# Editing a nanobody against a DUF3990 domain-containing protein

The surface this nanobody covers, on a DUF3990 domain-containing protein from Bacteroidales, combines hydrophobic helical side chains with a loop rich in charged and nonpolar residues. A structure prediction model supplies every structure and binding outcome here, and none is measured.

Target sequence: MQKEWGDIGMTLYHGTNADFDRISLTIGQRHKDFGRGFYLTPDRKTSVRMAQKKARLFGGTPTLITYELDKAALTSDLKIKRFPKTATVEWLLFIDANRDRKYDLPIHDYDIIIGPIANDGVVLQLTNYREGIYSPEEAARLLQDRYLDQQYYFGTERALRFLHKTNVEIV

Starting nanobody: QLQLVESGGGLVQAGGSLRLSCTASGSTFVMGWFRQGPGKEREFVASILVDDGNTYYVDSVKGRFTISRDNAKNTLYLQMNSLKSEDTAVYYCAAIGVGPGQRGEHWGKGTRVTVSS

The two are predicted to dock like this:
């Protein structure tokens, strides 16, 4: 469970349109791949682009917030799920279920989830799956060689205690 | 269409045990149990992810109920121990189906559990 954590990024970024002191687990509409929660990425460039986009769309100042994830999270009693960096059937079914908010059945109770970000190409294949054009296996196969940016989902207050803001900058 | 058939409900004394079963007719991604007690809203009890076996429970049943699945039989179980009168309810199997004609949330007809004092 814990032996393959060596490539997990400890420096994580959040791109936004304003600084904040308290993380809200009810915000992050574009990052519903793993459900409602707080989403970070180890990719600074992706977060800078998100900050600039949010400022253009919603006003405010393009702001990059840097967090350090305490390594103690990895040896804690947190429920942590890690997907492969590439599209898999398991990942596609998981994000499909989480993105469809009309289901009553809760999908998961993970504290932290690490996995790919669904980009526009992934969303297209999800739509094809939803419409019955592709099986989940066909959709995953079409995406298997595609580079996907990564995200870290924090779904609980327990998980947030391991995040520490270390910097705020205008970008 | 994905079919879910529950069994195993009945009358049991407080402190006793009961095991519910639910057989699915097709592929599922998530299976779980809800319950609806007299005069109450339907509430979530437990769920299991088919692929990795991760389980999730409402707090009131943690340590007393165990959800599990037999992949070969496509059958979901709920082992209910240390039963209390407040566990009296109709228990519903629910699942999120996979594949053509089976995608989406599906429900069984329910099985009644009565816990007597």
């Amino acid at each position: 469970m814990q032996k393959e954590w060596g490539d997990i990024g400890m420096t994580l970024y959040h791109g936004t349109n304003a600084d904040f002191d308290r993380i809200s687990l009810t915000i992050g509409q574009r990052h519903k791949d793993f459900g409602r929660g707080f989403y970070l990425t180890p990719d600074r460039k992706t977060s800078v682009r998100m900050a600039q986009k949010k400022a253009r769309l919603f006003g405010g100042t393009p702001t990059l917030i840097t967090y350090e994830l305490d390594k103690a999270a990895l040896t804690s009693d947190l429920k942590i799920k890690r997907f492969p960096k590439t599209a898999t059937v398991e990942w596609l079914l998981f994000i499909d279920a989480n993105r469809d908010r009309k289901y009553d059945l809760p999908i998961h109770d993970y504290d932290i989830i690490i996995g790919p970000i669904a980009n526009d190409g992934v969303v297209l294949q999800l739509t094809n799956y939803r419409e019955g054009i592709y099986s989940p296996e066909e959709a995953a196969r079409l995406l298997q060689d595609r580079y996907l940016d990564q995200q870290y989902y924090f779904g609980t207050e327990r998980a947030l205690r391991f995040l520490h803001k270390t910097n705020v900058e205008i970008v | 269409q994905l079919q879910l058939v529950e069994s195993g409900g009945g009358l049991v004394q407080a402190g006793g045990s009961l095991r519910l079963s639910c057989t699915a007719s097709g592929s599922t991604f998530v299976m779980g149990w809800f319950r609806q007690g007299p005069g109450k809203e339907r509430e979530f009890v437990a769920s299991i992810l088919v692929d990795d076996g991760n389980t999730y429970y409402v707090d009131s049943v943690k340590g007393r109920f165990t959800i599990s699945r037999d992949n070969a039989k496509n059958t979901l179980y709920l082992q209910m121990n240390s039963l209390k009168s407040e566990d009296t309810a109709v228990y519903y199997c629910a699942a999120i189906g996979v594949g053509p004609g089976q995608r989406g949330e599906h429900w069984g007809k329910g099985t009644r559990v009565t816990v007597s004092s």

Residues are numbered sequentially along each chain, without an antibody numbering scheme. Each mutant is made from the best design so far and compared with it.

1. Assume G99->W is introduced, where the binder's glycine only grazes target Y129. Is binding predicted to drop? Yes, steeply. The model cannot place this mutant reliably, perhaps because the loop needs glycine's flexibility or lacks room for tryptophan.

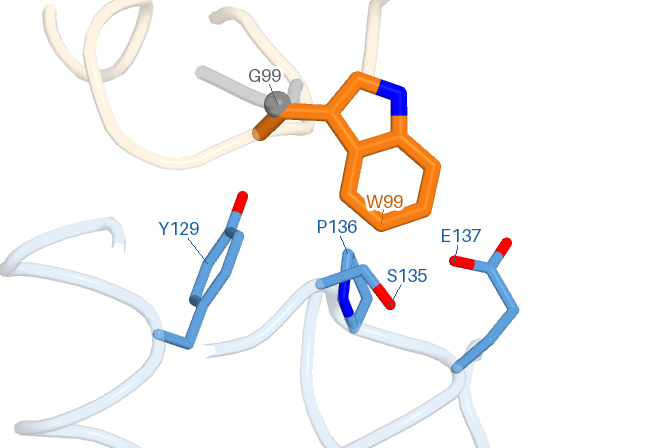
G99->W is laid onto the earlier pose near target Y129 and P136, with the old residue gray, the new one orange and the target blue. These views use one predicted model apiece and draw its polar contacts as dashes; only those that persist from model to model count as bonds in the text.

2. Binder F29 rests against target L93, F94 and A97. What is the impact of F29->Y? Predicted binding strength falls sharply, and no dependable pose emerges. The added hydroxyl probably suits this nonpolar patch poorly.

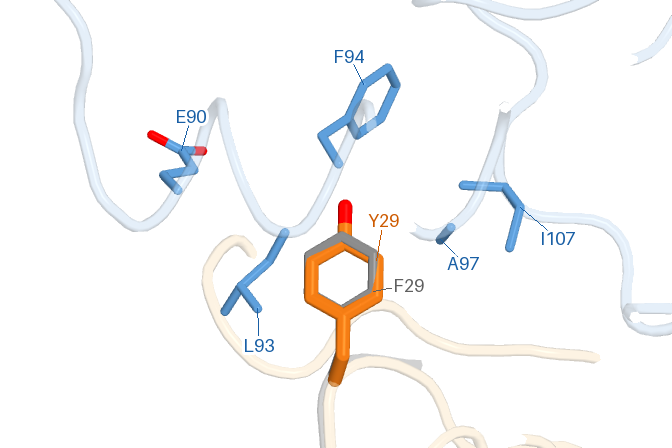
F29->Y is shown beside target L93, F94 and A97.

3. Binder R103 forms salt bridges with target D96 and D100 and lies against Y129 and R130. What happens if R103->K accompanies F29->R at the nonpolar patch? Predicted binding decreases greatly, leaving the placement uncertain. Burying a charge at position 29 is a plausible cause, though neither edit is tested alone.

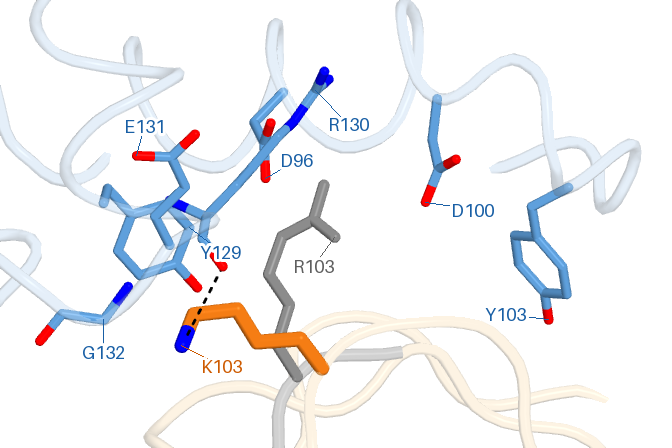
R103->K is shown near target D96, D100, Y129 and R130.

4. Suppose L49->T replaces a binder leucine that touches target Y110. Is binding expected to weaken? Yes, by a wide margin, with no convincing pose. Shorter, polar threonine may be unable to reproduce leucine's fit against the ring.

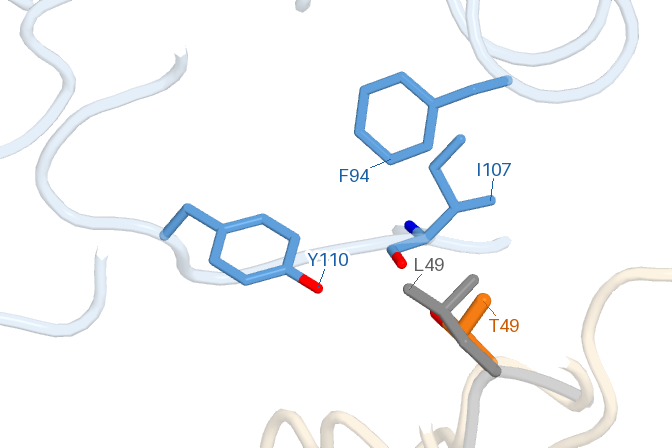
L49->T is shown with target F94, I107 and Y110.

5. Binder D52 pairs with target K81 and hydrogen-bonds to Y110, although acidic E90 is close. How does D52->I affect binding? Modelled binding is far weaker, and the docking is unreliable. Isoleucine can make neither polar interaction, which likely explains the loss.

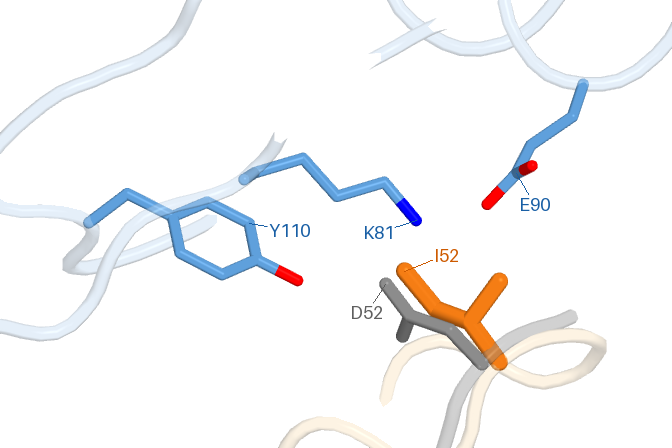
D52->I is laid onto the earlier pose near target K81, E90 and Y110.

6. Binder N54 also leans on target Y110. What happens with N54->I? Predicted binding falls a long way, and the model settles on no clear arrangement. This spot, near target K79 and D109, may need a polar amide.

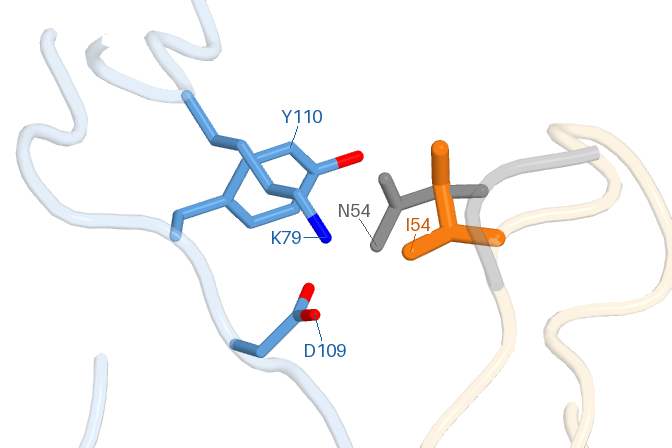
N54->I is shown with target K79, D109 and Y110.

7. Assume L49->I and G97->I are introduced, where the leucine meets target Y110 and the glycine skims target Y129. Is binding predicted to drop? Yes, heavily. With no trustworthy pose, contacts offer no explanation, though branching next to the backbone could be awkward at either position.

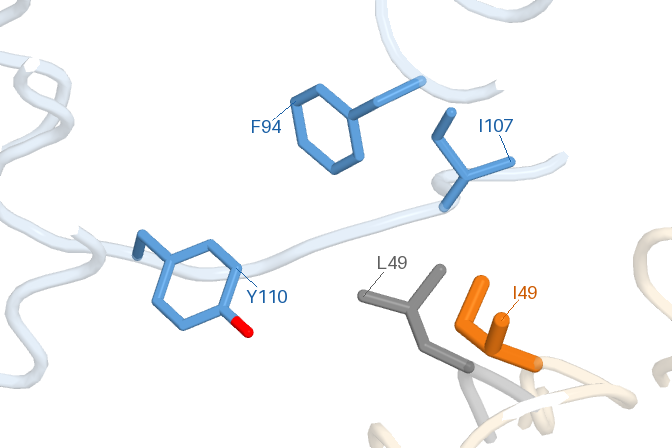
L49->I is shown beside target F94, I107 and Y110.

8. Binder T55 hydrogen-bonds through its backbone to target K79. What is the impact of T55->A? Predicted binding strength increases, and the edit is carried forward. Alanine keeps the same backbone bond, so the contacts do not explain the gain.

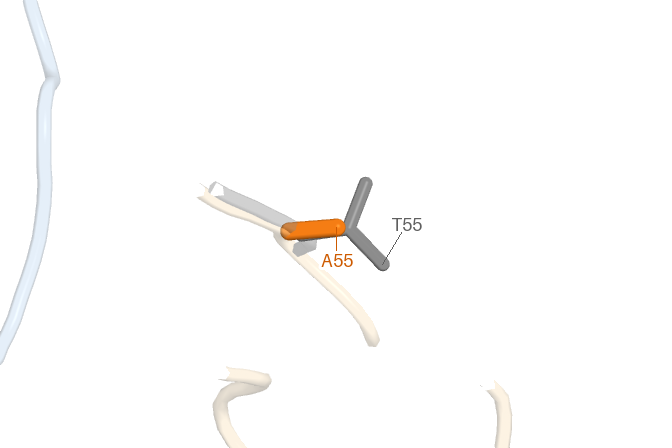
T55->A is shown with no target residue near enough to draw.

9. Binder D52 pairs with target K81, and binder R103 with target D96 and D100. What happens with D52->K and R103->H? Predicted binding decreases greatly. Binder K52 pairs with target E90 but sits near positive K81, while binder H103 hydrogen-bonds to target D96 and Y103. Binder L49 and N54 also lose contacts with target Y110 and K79, respectively. Disruption around position 52 may be responsible, but the edits are not separated.

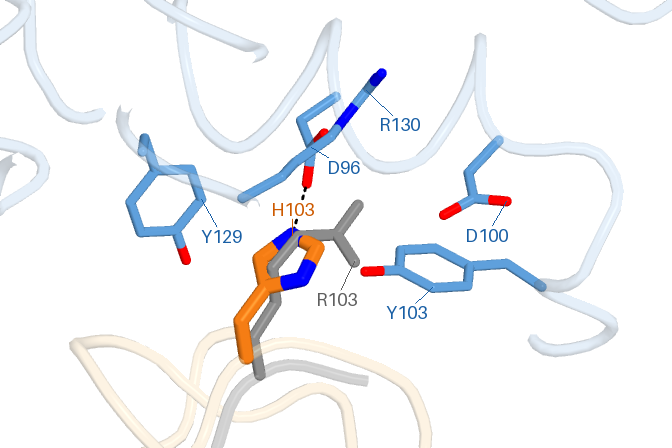
R103->H is shown among target D96, D100, Y103 and Y129.

10. Suppose F29->L and V98->T come together, where the phenylalanine touches target L93, F94 and A97, and the valine touches L93. Is binding predicted to drop? No, it is predicted to rise, and both edits are kept. Binder L29 still meets target L93 and F94, while binder T98 retains L93 and adds a backbone hydrogen bond to target Y129. That bond, leucine's fit or both could account for the gain.

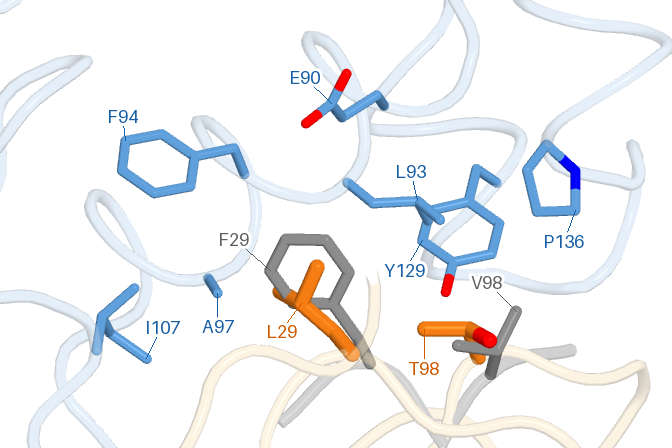
F29->L and V98->T are shown with target L93, F94 and Y129.

11. Binder D51 lies against target E90, another acid. How does D51->F affect binding? Computed binding strengthens, making this the best design so far. Binder F51 nestles against target F83, E90 and F94, and the salt bridge from binder R42 to target D104, seen in the starting design, returns. The edit probably both relieves repulsion and adds aromatic packing.

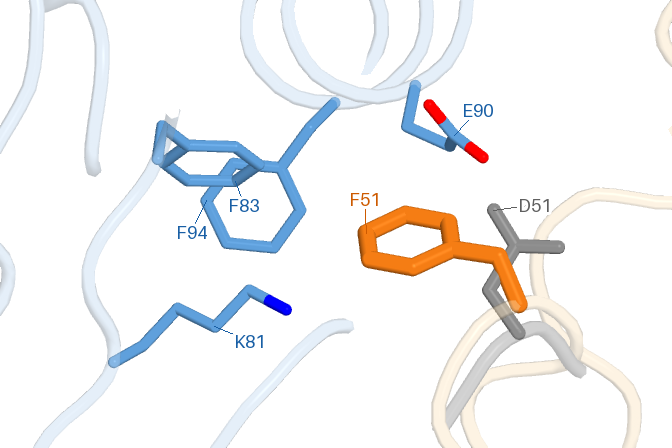
D51->F is shown beside target F83, E90 and F94.

12. What happens if R103->M removes the binder arginine that bridges target D96 and D100? Predicted binding stays about level, and the edit is not kept. Methionine loses the salt bridges but still lies along target Y129 and R130. That packing may matter more than charge, or relief from repulsion by R130 may offset the loss.

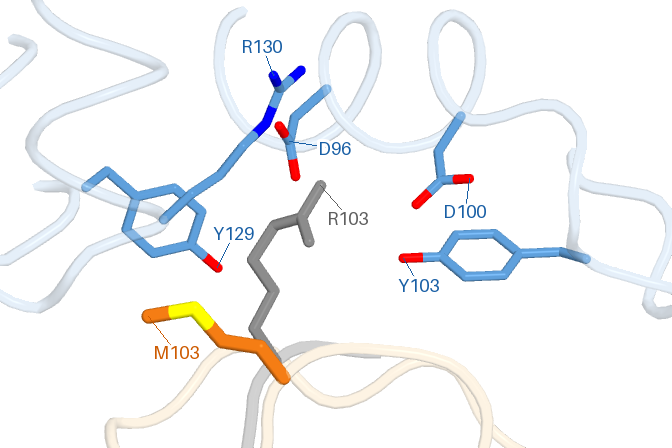
R103->M is shown with target D96, D100, Y129 and R130.

13. Assume R103->Q replaces the same salt-bridging arginine. Is binding expected to drop? No, it is predicted to hold roughly steady, and arginine stays. Glutamine contacts target Y129 and R130 and hydrogen-bonds to the Y129 backbone, again suggesting that the charge is dispensable.

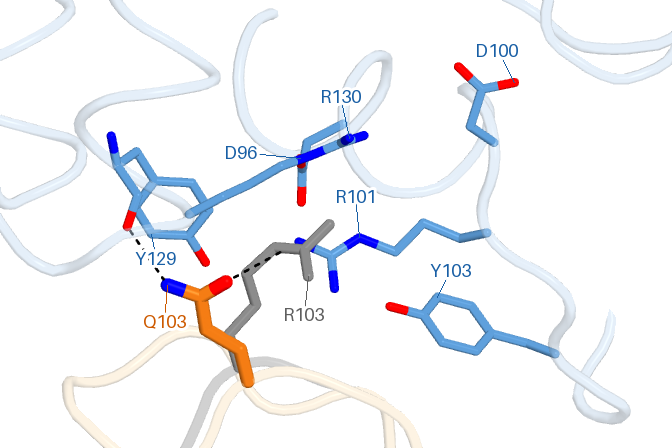
R103->Q is shown near target D96, D100, Y129 and R130.

14. Binder L49 now touches target F94 and Y110, while binder E105 hydrogen-bonds to the backbone of target D104 and L105. What is the impact of L49->M with E105->R? Predicted binding strength decreases. Methionine trades target Y110 for I107, and arginine touches target K102 without making the backbone bonds. Binder R42 also loses its salt bridge. A looser hold on the target loop is plausible, although either edit could contribute.

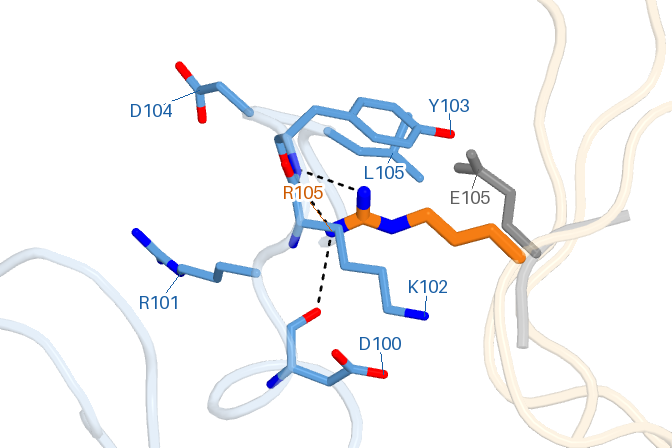
E105->R is shown beside target K102, Y103, D104 and L105.

15. What happens with G97->I and E105->F, replacing the glycine that grazes target Y129 and the glutamate that grips the target loop? Modelled binding decreases sharply. Isoleucine finds no stable contact, and phenylalanine rests on target D104 and L105 without hydrogen bonds. Binder R42 again loses its salt bridge. Losing these polar links probably hurts, and isoleucine may add strain.

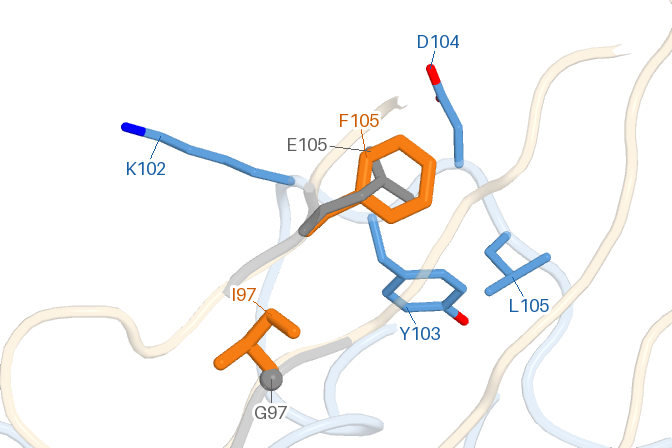
E105->F and G97->I are shown with target Y103, D104 and L105.

16. Suppose Y56->H changes the binder ring lying on target P106 and D109. Is binding predicted to fall? No, it stays about the same, and the edit is set aside. Histidine keeps both contacts and hydrogen-bonds to D109, while binder S47 loses its bond to the target P106 backbone. The changes may cancel.

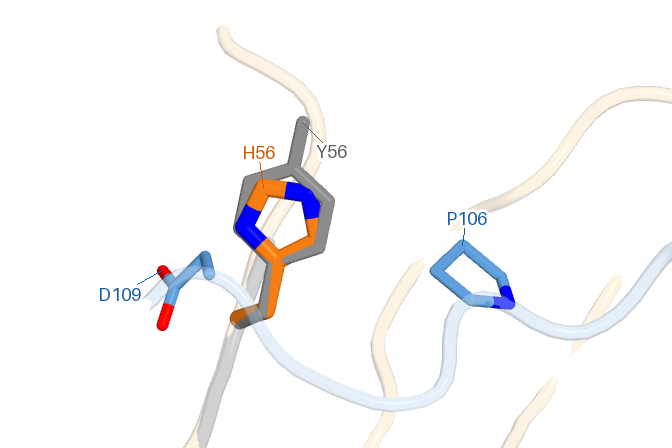
Y56->H is shown against target P106 and D109.

17. Binder V30 touches target L105 and I107, and binder G97 skims target Y129. How do V30->T and G97->F affect binding? Predicted strength is essentially unchanged, and neither is kept. Threonine retains only L105, phenylalanine hardly reaches Y129, and binder P100 gains contact with target S135. Position 97 apparently can accept some bulk, at least in this pairing.

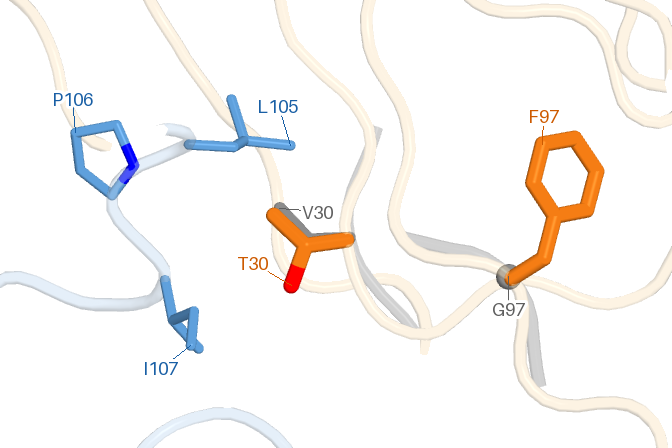
V30->T and G97->F are shown with target L105, P106 and I107.

The best design overall carries F29->L, D51->F, T55->A and V98->T. It is predicted to bind far better than the start, with a confidently modelled interface.

Final sequence: QLQLVESGGGLVQAGGSLRLSCTASGSTLVMGWFRQGPGKEREFVASILVFDGNAYYVDSVKGRFTISRDNAKNTLYLQMNSLKSEDTAVYYCAAIGTGPGQRGEHWGKGTRVTVSS

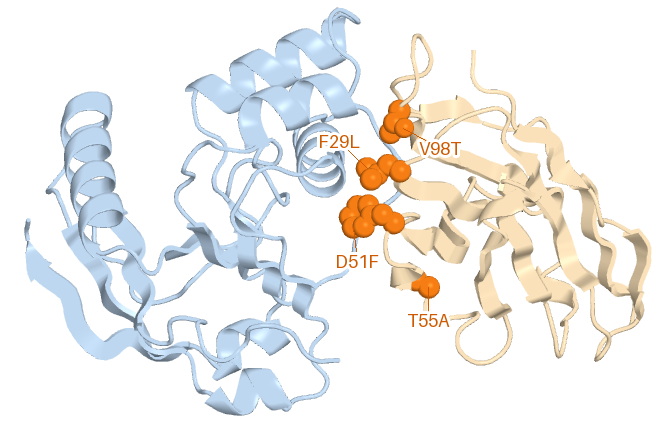
The final complex shows the target in pale blue, the binder in pale orange and the changed side chains as orange spheres.

Against this target, the predictions favor nonpolar binder side chains on the hydrophobic patch: leucine at 29 against target L93 and F94, leucine at 49 against F94 and Y110, and phenylalanine at 51 beside F83, E90 and F94. They also favor alanine at 55 and, tested only alongside L29, threonine at 98.

Around that patch, they favor keeping the polar links: binder D52 to target K81 and Y110, binder N54 to target K79 and D109, binder R42 to target D104, and binder E105 to the target loop's backbone. Binder position 103 accepts arginine, methionine or glutamine along target Y129 and R130, and position 56 accepts tyrosine or histidine. The predictions argue against tyrosine at binder position 29, threonine at 49, an acid at 51, isoleucine at 52 or 54, and tryptophan at 99. Positive charges at 29, 52 or 105 and isoleucine at 97 also look unfavorable, though that evidence comes only from paired edits.